Side-chain variants of a minibinder against IS2 OrfA

The starting design was a 72-residue minibinder whose two helices lay along a long helix of the target, IS2 OrfA of the IS3 family. All structures and outcomes described here were computed, and none was measured in an experiment.

Target sequence: MIDVLGPEKRRRRTTQEKIAIVQQSFEPGMTVSLVARQHGVAASQLFLWRKQYQEGSLTAVAAGEQVVPASELAAAMKQIKELQRLLGKKTMENELLKEAVEYGRAKK

Starting design: MSRRRIYRLLARIKAGIRHIKTVRRDLRQIYRSLEASGGDPFAMGIVDATIAQVSRAIRADERFVRESEAAQ

Co-folded model of the target and the binder:
């Protein structure tokens, strides 16, 4: 039963599966090319998923696609989504401030 | 290009780091809550990975501030 060839090549990946692949790509020693090849994903697709993950949009889509088994889990996922949104905003603000510091130091 | 203006930017980065650390603390609390209630491994995995990624970003920002202040 379990030894039967799965229809992996025919199935569309869930957003949860995409997130797992993206997380692998951030591990030390991993590259987008390597991880993409390991999972049979185009490198361009993995770059897109990495961008979506860092912006929080991939996690938000996963929450909407998942059947949540309990109200407690649903509440936790909502909090995670909100915190990821805040993190994205604050980290982007800090990146812009760091660029301003570098720009200001490079000018006289 | 005044040292005062650069210090203001660095102060804003530090404030951002503190806010990011507060959000990370809240994520850790969510992780513990999920763990205590027999939580979904997928949700806990997302939170754990997010905390790890944020921690690396915090260290990079803290290093940037430290090196920038030393250059002043």
């Amino acid at each position: 039963m379990i030894d039967v060839l799965g229809p992996e090549k025919r199935r569309r990946r869930t957003t949860q599966e995409k997130i797992a692949i993206v997380q692998q790509s951030f591990e030390p020693g991993m590259t987008v090319s390597l991880v993409a090849r390991q999972h049979g994903v185009a490198a361009s697709q993995l770059f897109l998923w990495r961008k979506q993950y860092q912006e929080g949009s991939l996690t938000a889509v996963a929450a909407g696609e998942q059947v949540v088994p309990a109200s407690e889990l649903a509440a936790a996922m909502k909090q995670i989504k909100e915190l990821q949104r805040l993190l994205g905003k604050k980290t982007m603000e800090n990146e812009l401030l760091k660029e301003a510091v570098e720009y200001g130091r490079a000018k006289k | 290009m005044s040292r005062r203006r650069i210090y203001r930017l660095l102060a804003r980065i530090k404030a951002g780091i503190r806010h990011i650390k507060t959000v990370r603390r809240d994520l850790r609390q969510i992780y513990r809550s999920l763990e205590a209630s027999g939580g979904d491994p997928f949700a806990m995995g997302i939170v754990d990975a997010t905390i790890a990624q944020v921690s690396r970003a915090i260290r990079a920002d803290e290093r940037f501030v430290r090196e920038s202040e030393a250059a002043q």

In the binder's first helix, L9, L10 and I13 covered the target between L97 and V101, while I20, V23, L27, I30 and L34 followed it from T91 back to A76. From the second helix, V47 and V54 met target I80 and L87, T50 and D61 made polar contacts, and F64 rested against target K98, V101 and E102. Each step was compared with the reference, meaning the best design up to that point, and mutations were carried forward only where stated.

Step 1 made D40H, and the resulting binder was predicted to bind more avidly than the starting design. This position, in the loop between the binder's helices, lay against target L73 both before and after. The contacts alone did not explain the gain, although removing a negative charge beside a leucine may have helped. D40H was carried into the reference.

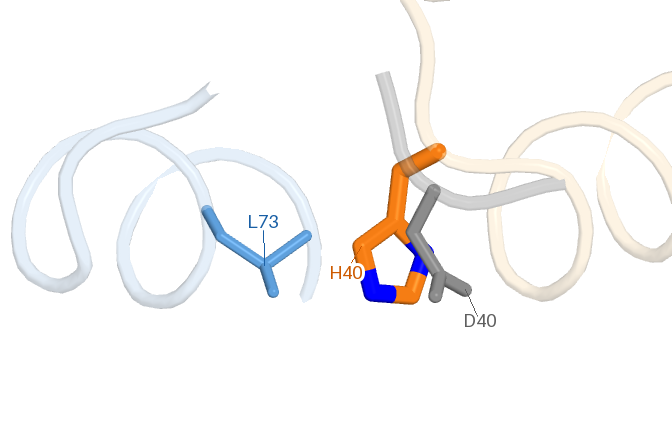
D40H beside target L73, with the old side chain in gray, the new one in orange and target residues in blue. Each close-up shows one of several predicted models, with close polar atoms joined by dashes; the discussion ignores those that don't recur across predictions.

In step 2, F64Q greatly decreased the predicted affinity. The phenylalanine had spanned target K98, V101 and E102, whereas glutamine reached only K98. A flexible, polar side chain was probably a poor substitute for a ring that could cover both the valine and the nonpolar stems of its charged neighbors.

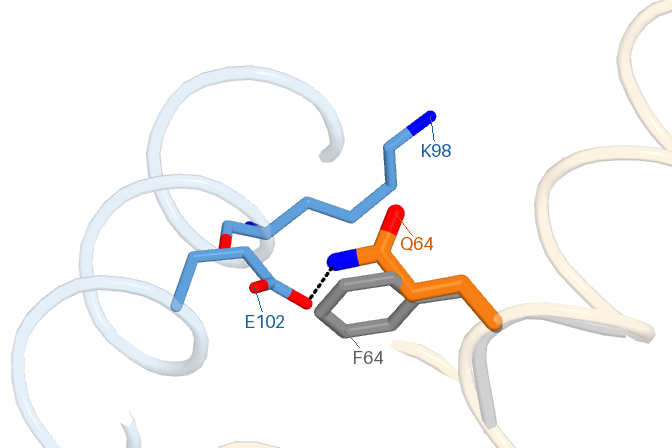
F64Q with target K98 and E102.

The modelled outcome of G16V, in step 3, was no real change in binding. Glycine in the first helix had only grazed target N94, and valine filled the space against K90, E93 and N94. However, the backbone hydrogen bond from binder I13 to target N94 disappeared, which may have offset the added packing.

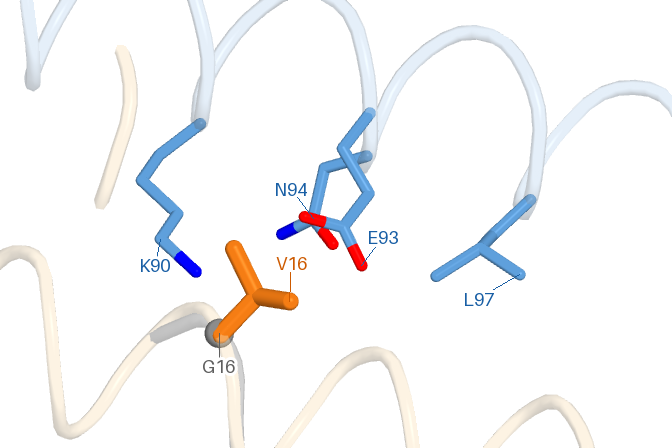
G16V with target K90, E93, N94 and L97.

Introducing I30H/S37Y in step 4 sharply lowered the predicted affinity. Histidine kept the isoleucine's contact with target Q79 but lost I80, and binder I20 came away from target L87. Tyrosine settled against target V68 and E72, which serine had only brushed in the reference. Placing a polar ring in the hydrophobic stripe was a plausible cause of the loss, but neither mutation was tested alone.

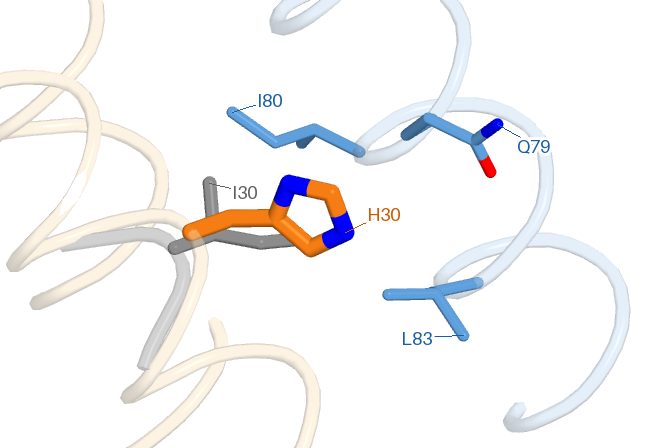
I30H with target Q79, I80 and L83.

In step 5, S37T left the binder on par with the reference in predicted binding. Serine, at the end of the first helix, had made glancing contact with target V67, V68 and E72, and threonine did so with E72 alone. Binder V23 also lost contact with target L87, at no apparent cost.

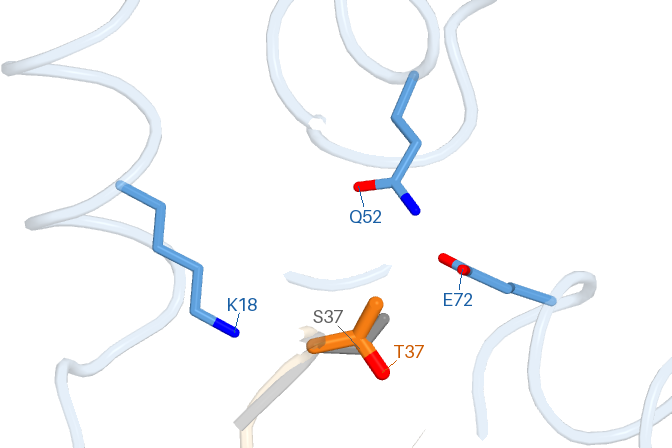
S37T with target K18, Q52 and E72.

Step 6 tested F64I, and computed binding went down steeply. Isoleucine retained target K98 but gave up V101 and E102, and new packing between binder D61 and target K98 did not compensate. Hydrophobicity alone seemed insufficient here, presumably because a short, branched side chain lacks the reach and flat face of a ring.

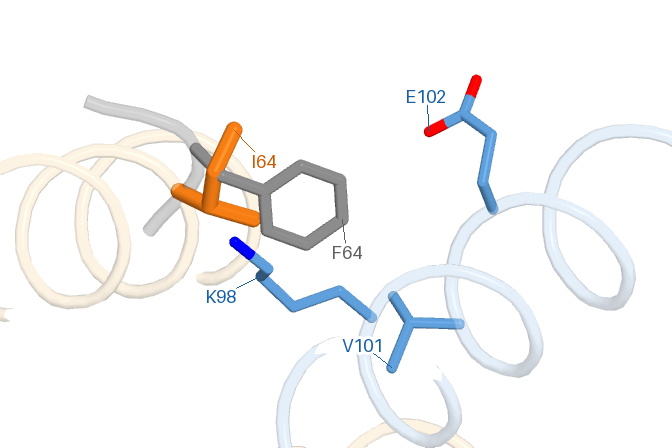
F64I with target K98, V101 and E102.

The binder with R5G/H19D, made in step 7, was expected to bind more avidly than the reference. Position 5 had no stable contact with the target in either form. At position 19, histidine had scarcely reached target K90, whereas aspartate lay against it and formed a salt bridge. Binder I20 and V23 both lost contact with target L87. The new charge pair offered a likely explanation, although the effects of the two mutations were not separated. Both were carried forward with D40H.

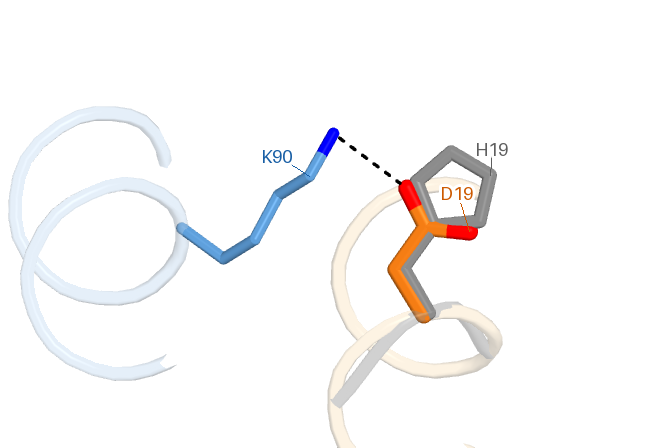
H19D with target K90.

In step 8, L10F/G16Y did not appreciably alter the predicted affinity. Phenylalanine met target V101 as leucine had. Tyrosine, replacing a glycine that hardly engaged the target, contacted K90, T91 and N94 and hydrogen-bonded to T91. Elsewhere, binder I20 shifted from target K90 to L87 and binder D61 gained packing against target K98, but binder I6 lost target R105 and binder I13 lost its hydrogen bond to target N94. These gains and losses may have cancelled.

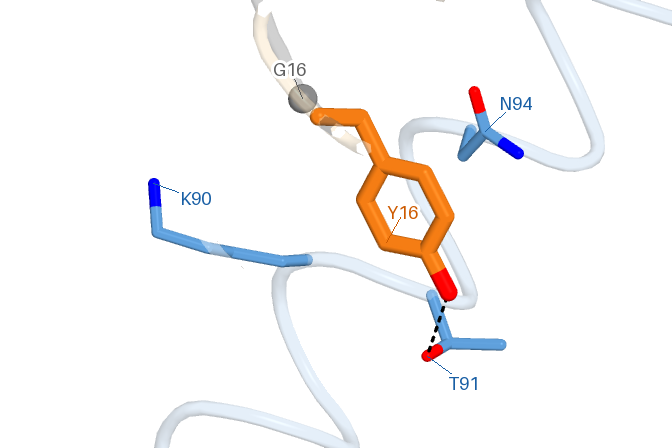
G16Y with target K90, T91 and N94.

The predicted outcome of F64Y, in step 9, was essentially unchanged binding. Tyrosine preserved the contacts with target K98, V101 and E102 and added hydrogen bonds to E102 and the K98 backbone. A backbone hydrogen bond also linked binder S68 to target R105, while binder L10 lost target V101. Keeping the aromatic ring appeared sufficient, with no evident net benefit from the extra polar bonds.

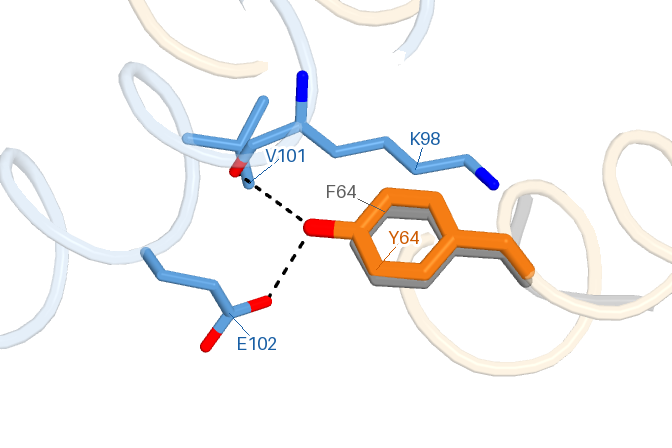
F64Y with target K98, V101 and E102.

Introducing I46T in step 10 kept the modelled affinity about where it was. Isoleucine in the second helix had only skimmed target M77, I80 and Q84, and threonine skimmed I80 and Q84. So peripheral a position probably had little hydrophobic contact to lose.

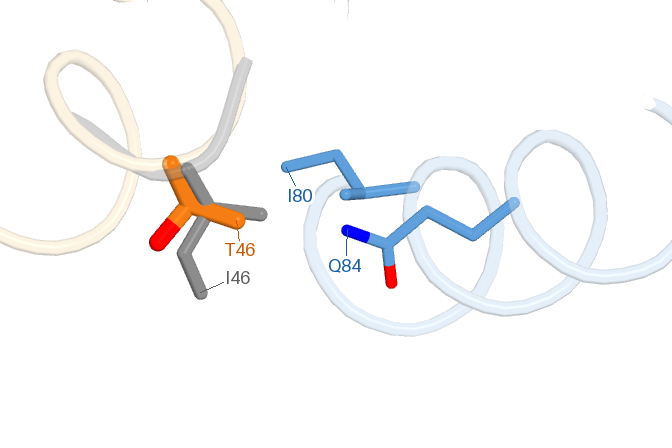
I46T with target I80 and Q84.

In step 11, F64L made the binder far inferior to the reference in predicted binding. Leucine held target K98 and E102 but not V101, and binder D61 again gained packing against target K98. Glutamine, isoleucine and leucine had each lost V101 while tyrosine had kept it, suggesting that this position needed an aromatic ring reaching that valine.

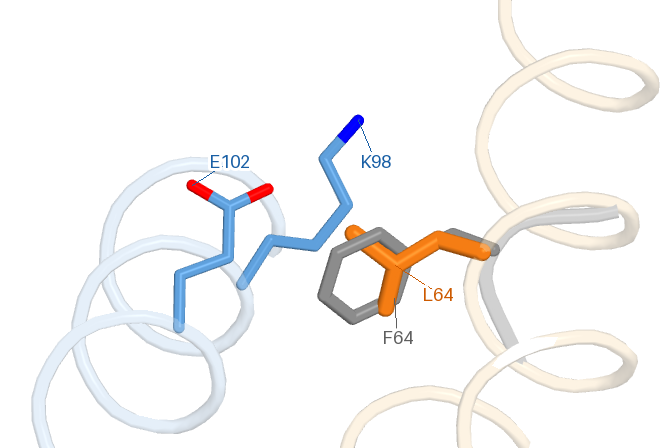
F64L with target K98 and E102.

Step 12 tested D26K/F42R, and computed binding stayed level. Lysine lay against target L83 just as aspartate had. Phenylalanine, early in the second helix, had contacted target Q16, A62, Q66 and M77, whereas arginine found no lasting partner. Binder S37 gained a hydrogen bond to target E72. Either the phenylalanine contacts contributed little or the other changes made up for them.

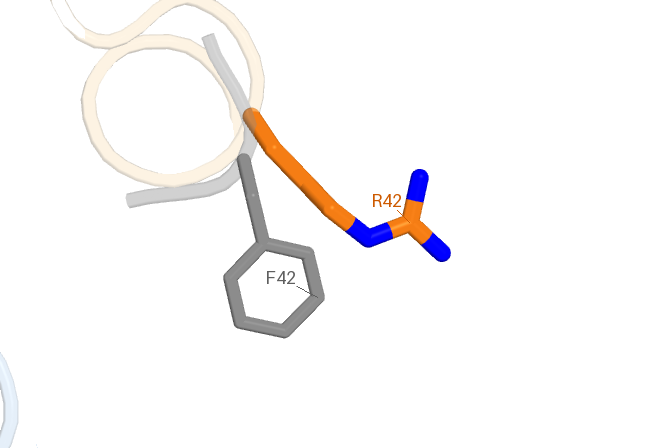
F42R, with no target residue near enough to be drawn.

The binder with I6D/L34Y, made in step 13, was predicted to bind far less avidly than the reference. Isoleucine had rested against target R105, and aspartate scarcely reached it despite the complementary charge. Tyrosine kept the leucine's contact with target A76. Binder I20 and H40 gained target L87 and V68, respectively, and binder L10 lost target V101. Lost packing at position 6, excess bulk at position 34, or both could have been responsible.

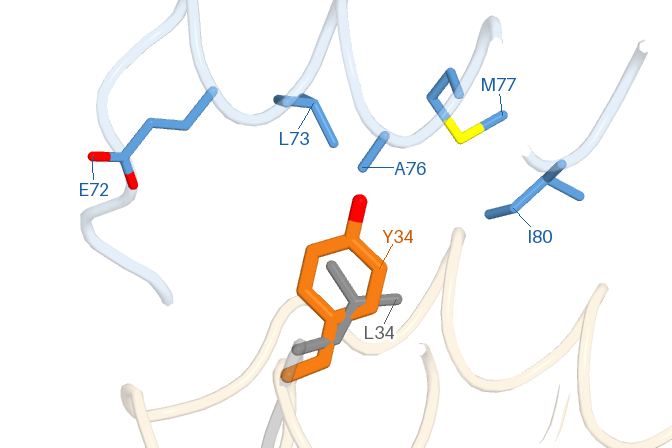
L34Y with target E72, L73, A76, M77 and I80.

In step 14, F42Y left the predicted affinity largely unaltered. Tyrosine maintained none of the phenylalanine's contacts with target Q16, A62, Q66 and M77. Because this mutation was made alone, it indicated more directly that those contacts were dispensable.

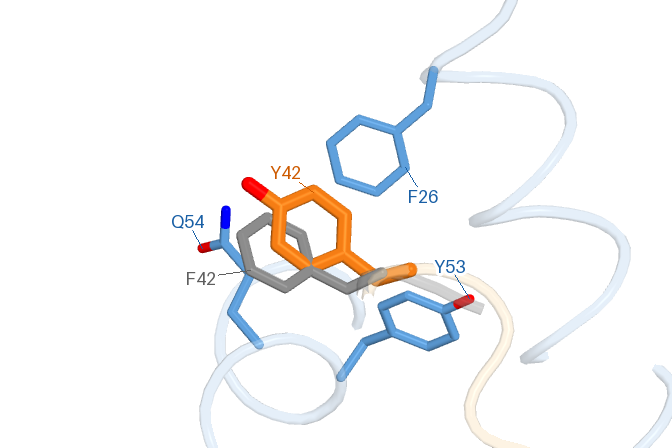
F42Y with target F26, Y53 and Q54.

The computed outcome of D26K alone, in step 15, was no real change in binding. Both side chains leaned against target L83. Tolerance of a charge reversal suggested that this contact relied on the carbon atoms near the backbone more than on the charged tip.

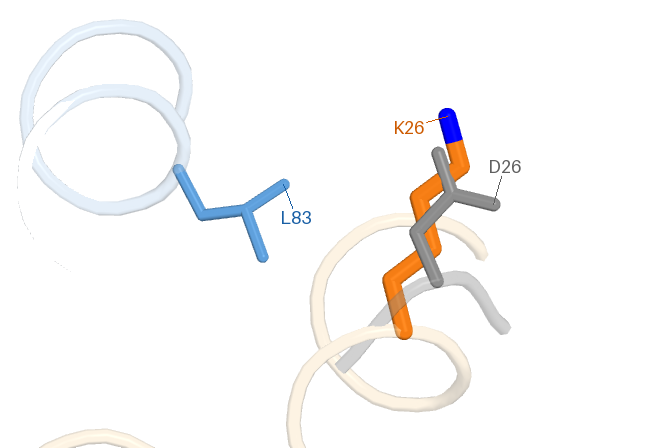
D26K with target L83.

Introducing V54A in step 16 raised the predicted affinity. Alanine still contacted target L87, binder I20 regained that same leucine, and binder D61 gained packing against target K98. The smaller side chain may have let the helices seat more closely, and alanine also favors a helix more than valine does. The same neighboring contacts had appeared in step 8 without a gain, so they were probably not the whole explanation. V54A joined the reference.

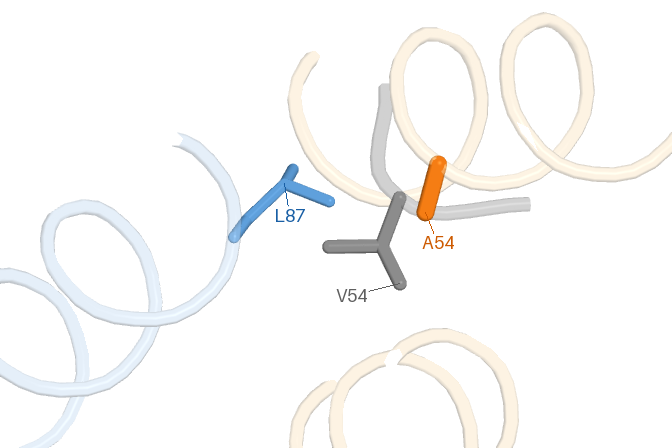
V54A with target L87.

In step 17, F42Q gave a binder comparable to the reference in modelled binding. Phenylalanine by then contacted only target Q16, and glutamine made no persistent contact, in keeping with a minor role for this position.

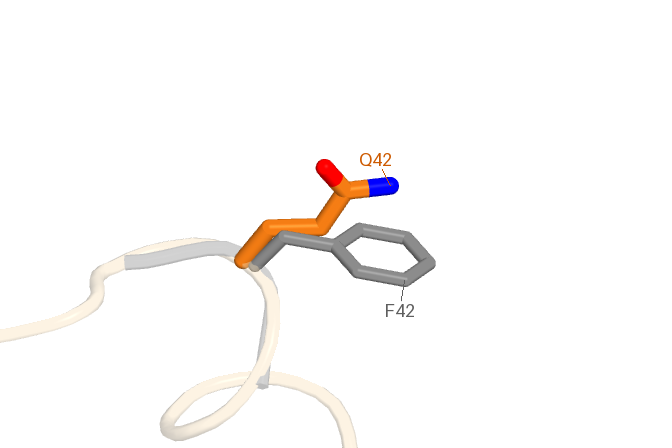
F42Q, with no target residue near enough to be drawn.

Step 18 tested L10H/F42L, and predicted binding held steady. Histidine loosened the contact with target V101, leucine at position 42 lost target Q16, and the backbones of binder M1 and target G104 formed a hydrogen bond. Contact with target V101 seemed less important from binder position 10 than from position 64.

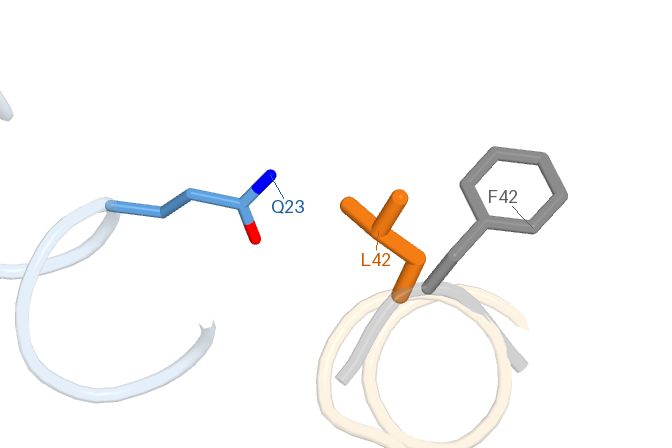
F42L with target Q23.

In step 19, Q53H did not noticeably change the expected affinity. Histidine lay against target L87 as glutamine had, suggesting that either polar side chain could border this leucine. Binder I20 gained target T91, and binder F42 lost target Q16.

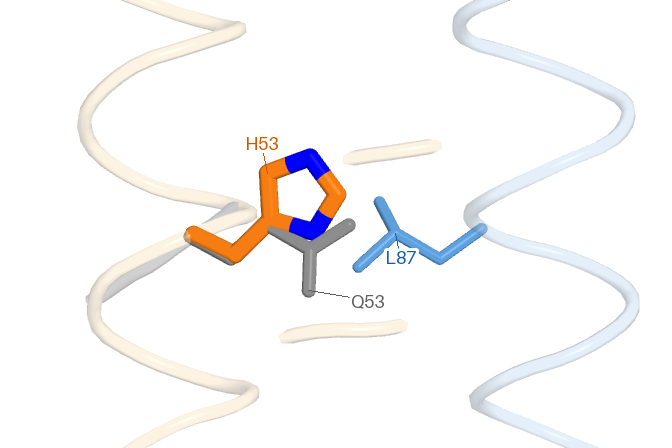
Q53H with target L87.

The best design overall was that of step 16, which carried R5G/H19D/D40H/V54A. It was predicted to bind far better than the starting design, and its interface was modelled with confidence.

Final design: MSRRGIYRLLARIKAGIRDIKTVRRDLRQIYRSLEASGGHPFAMGIVDATIAQASRAIRADERFVRESEAAQ

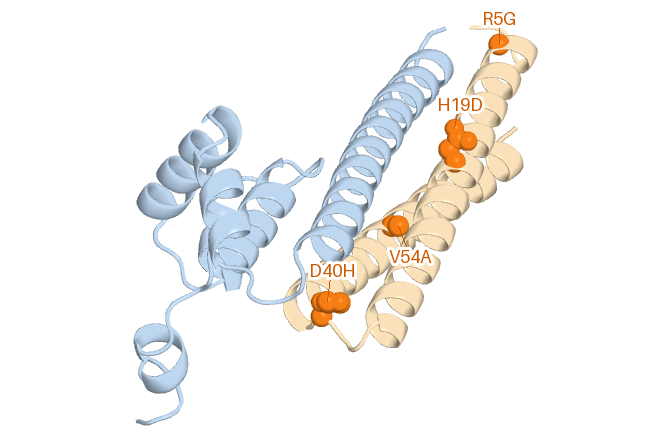
The final complex, with the target in pale blue, the binder in pale orange and the side chains that differ from the start as orange spheres.

Taken together, the predictions favored a binder that laid a hydrophobic stripe along target I80, L83, L87, L97 and V101, using binder L9, I13, I20, V23, L27, I30 and V47, although most of these were never varied. The clearest preference was for an aromatic ring, phenylalanine or tyrosine, at binder position 64. Alanine was favored over valine at position 54, and histidine over aspartate at position 40. Aspartate at position 19, facing target K90, was favored in combination with R5G. Binder T50 and D61 supplied polar contacts to target Q84, N94 and K98, but their importance was not tested.

The predictions argued against glutamine or aliphatic residues at binder position 64, and against I30H/S37Y and I6D/L34Y, each of which made a hydrophobic contact residue polar while adding a tyrosine elsewhere. Binder positions 10, 16, 26, 42, 46 and 53 tolerated the substitutions tried, and extra contacts or hydrogen bonds did not by themselves ensure better predicted binding.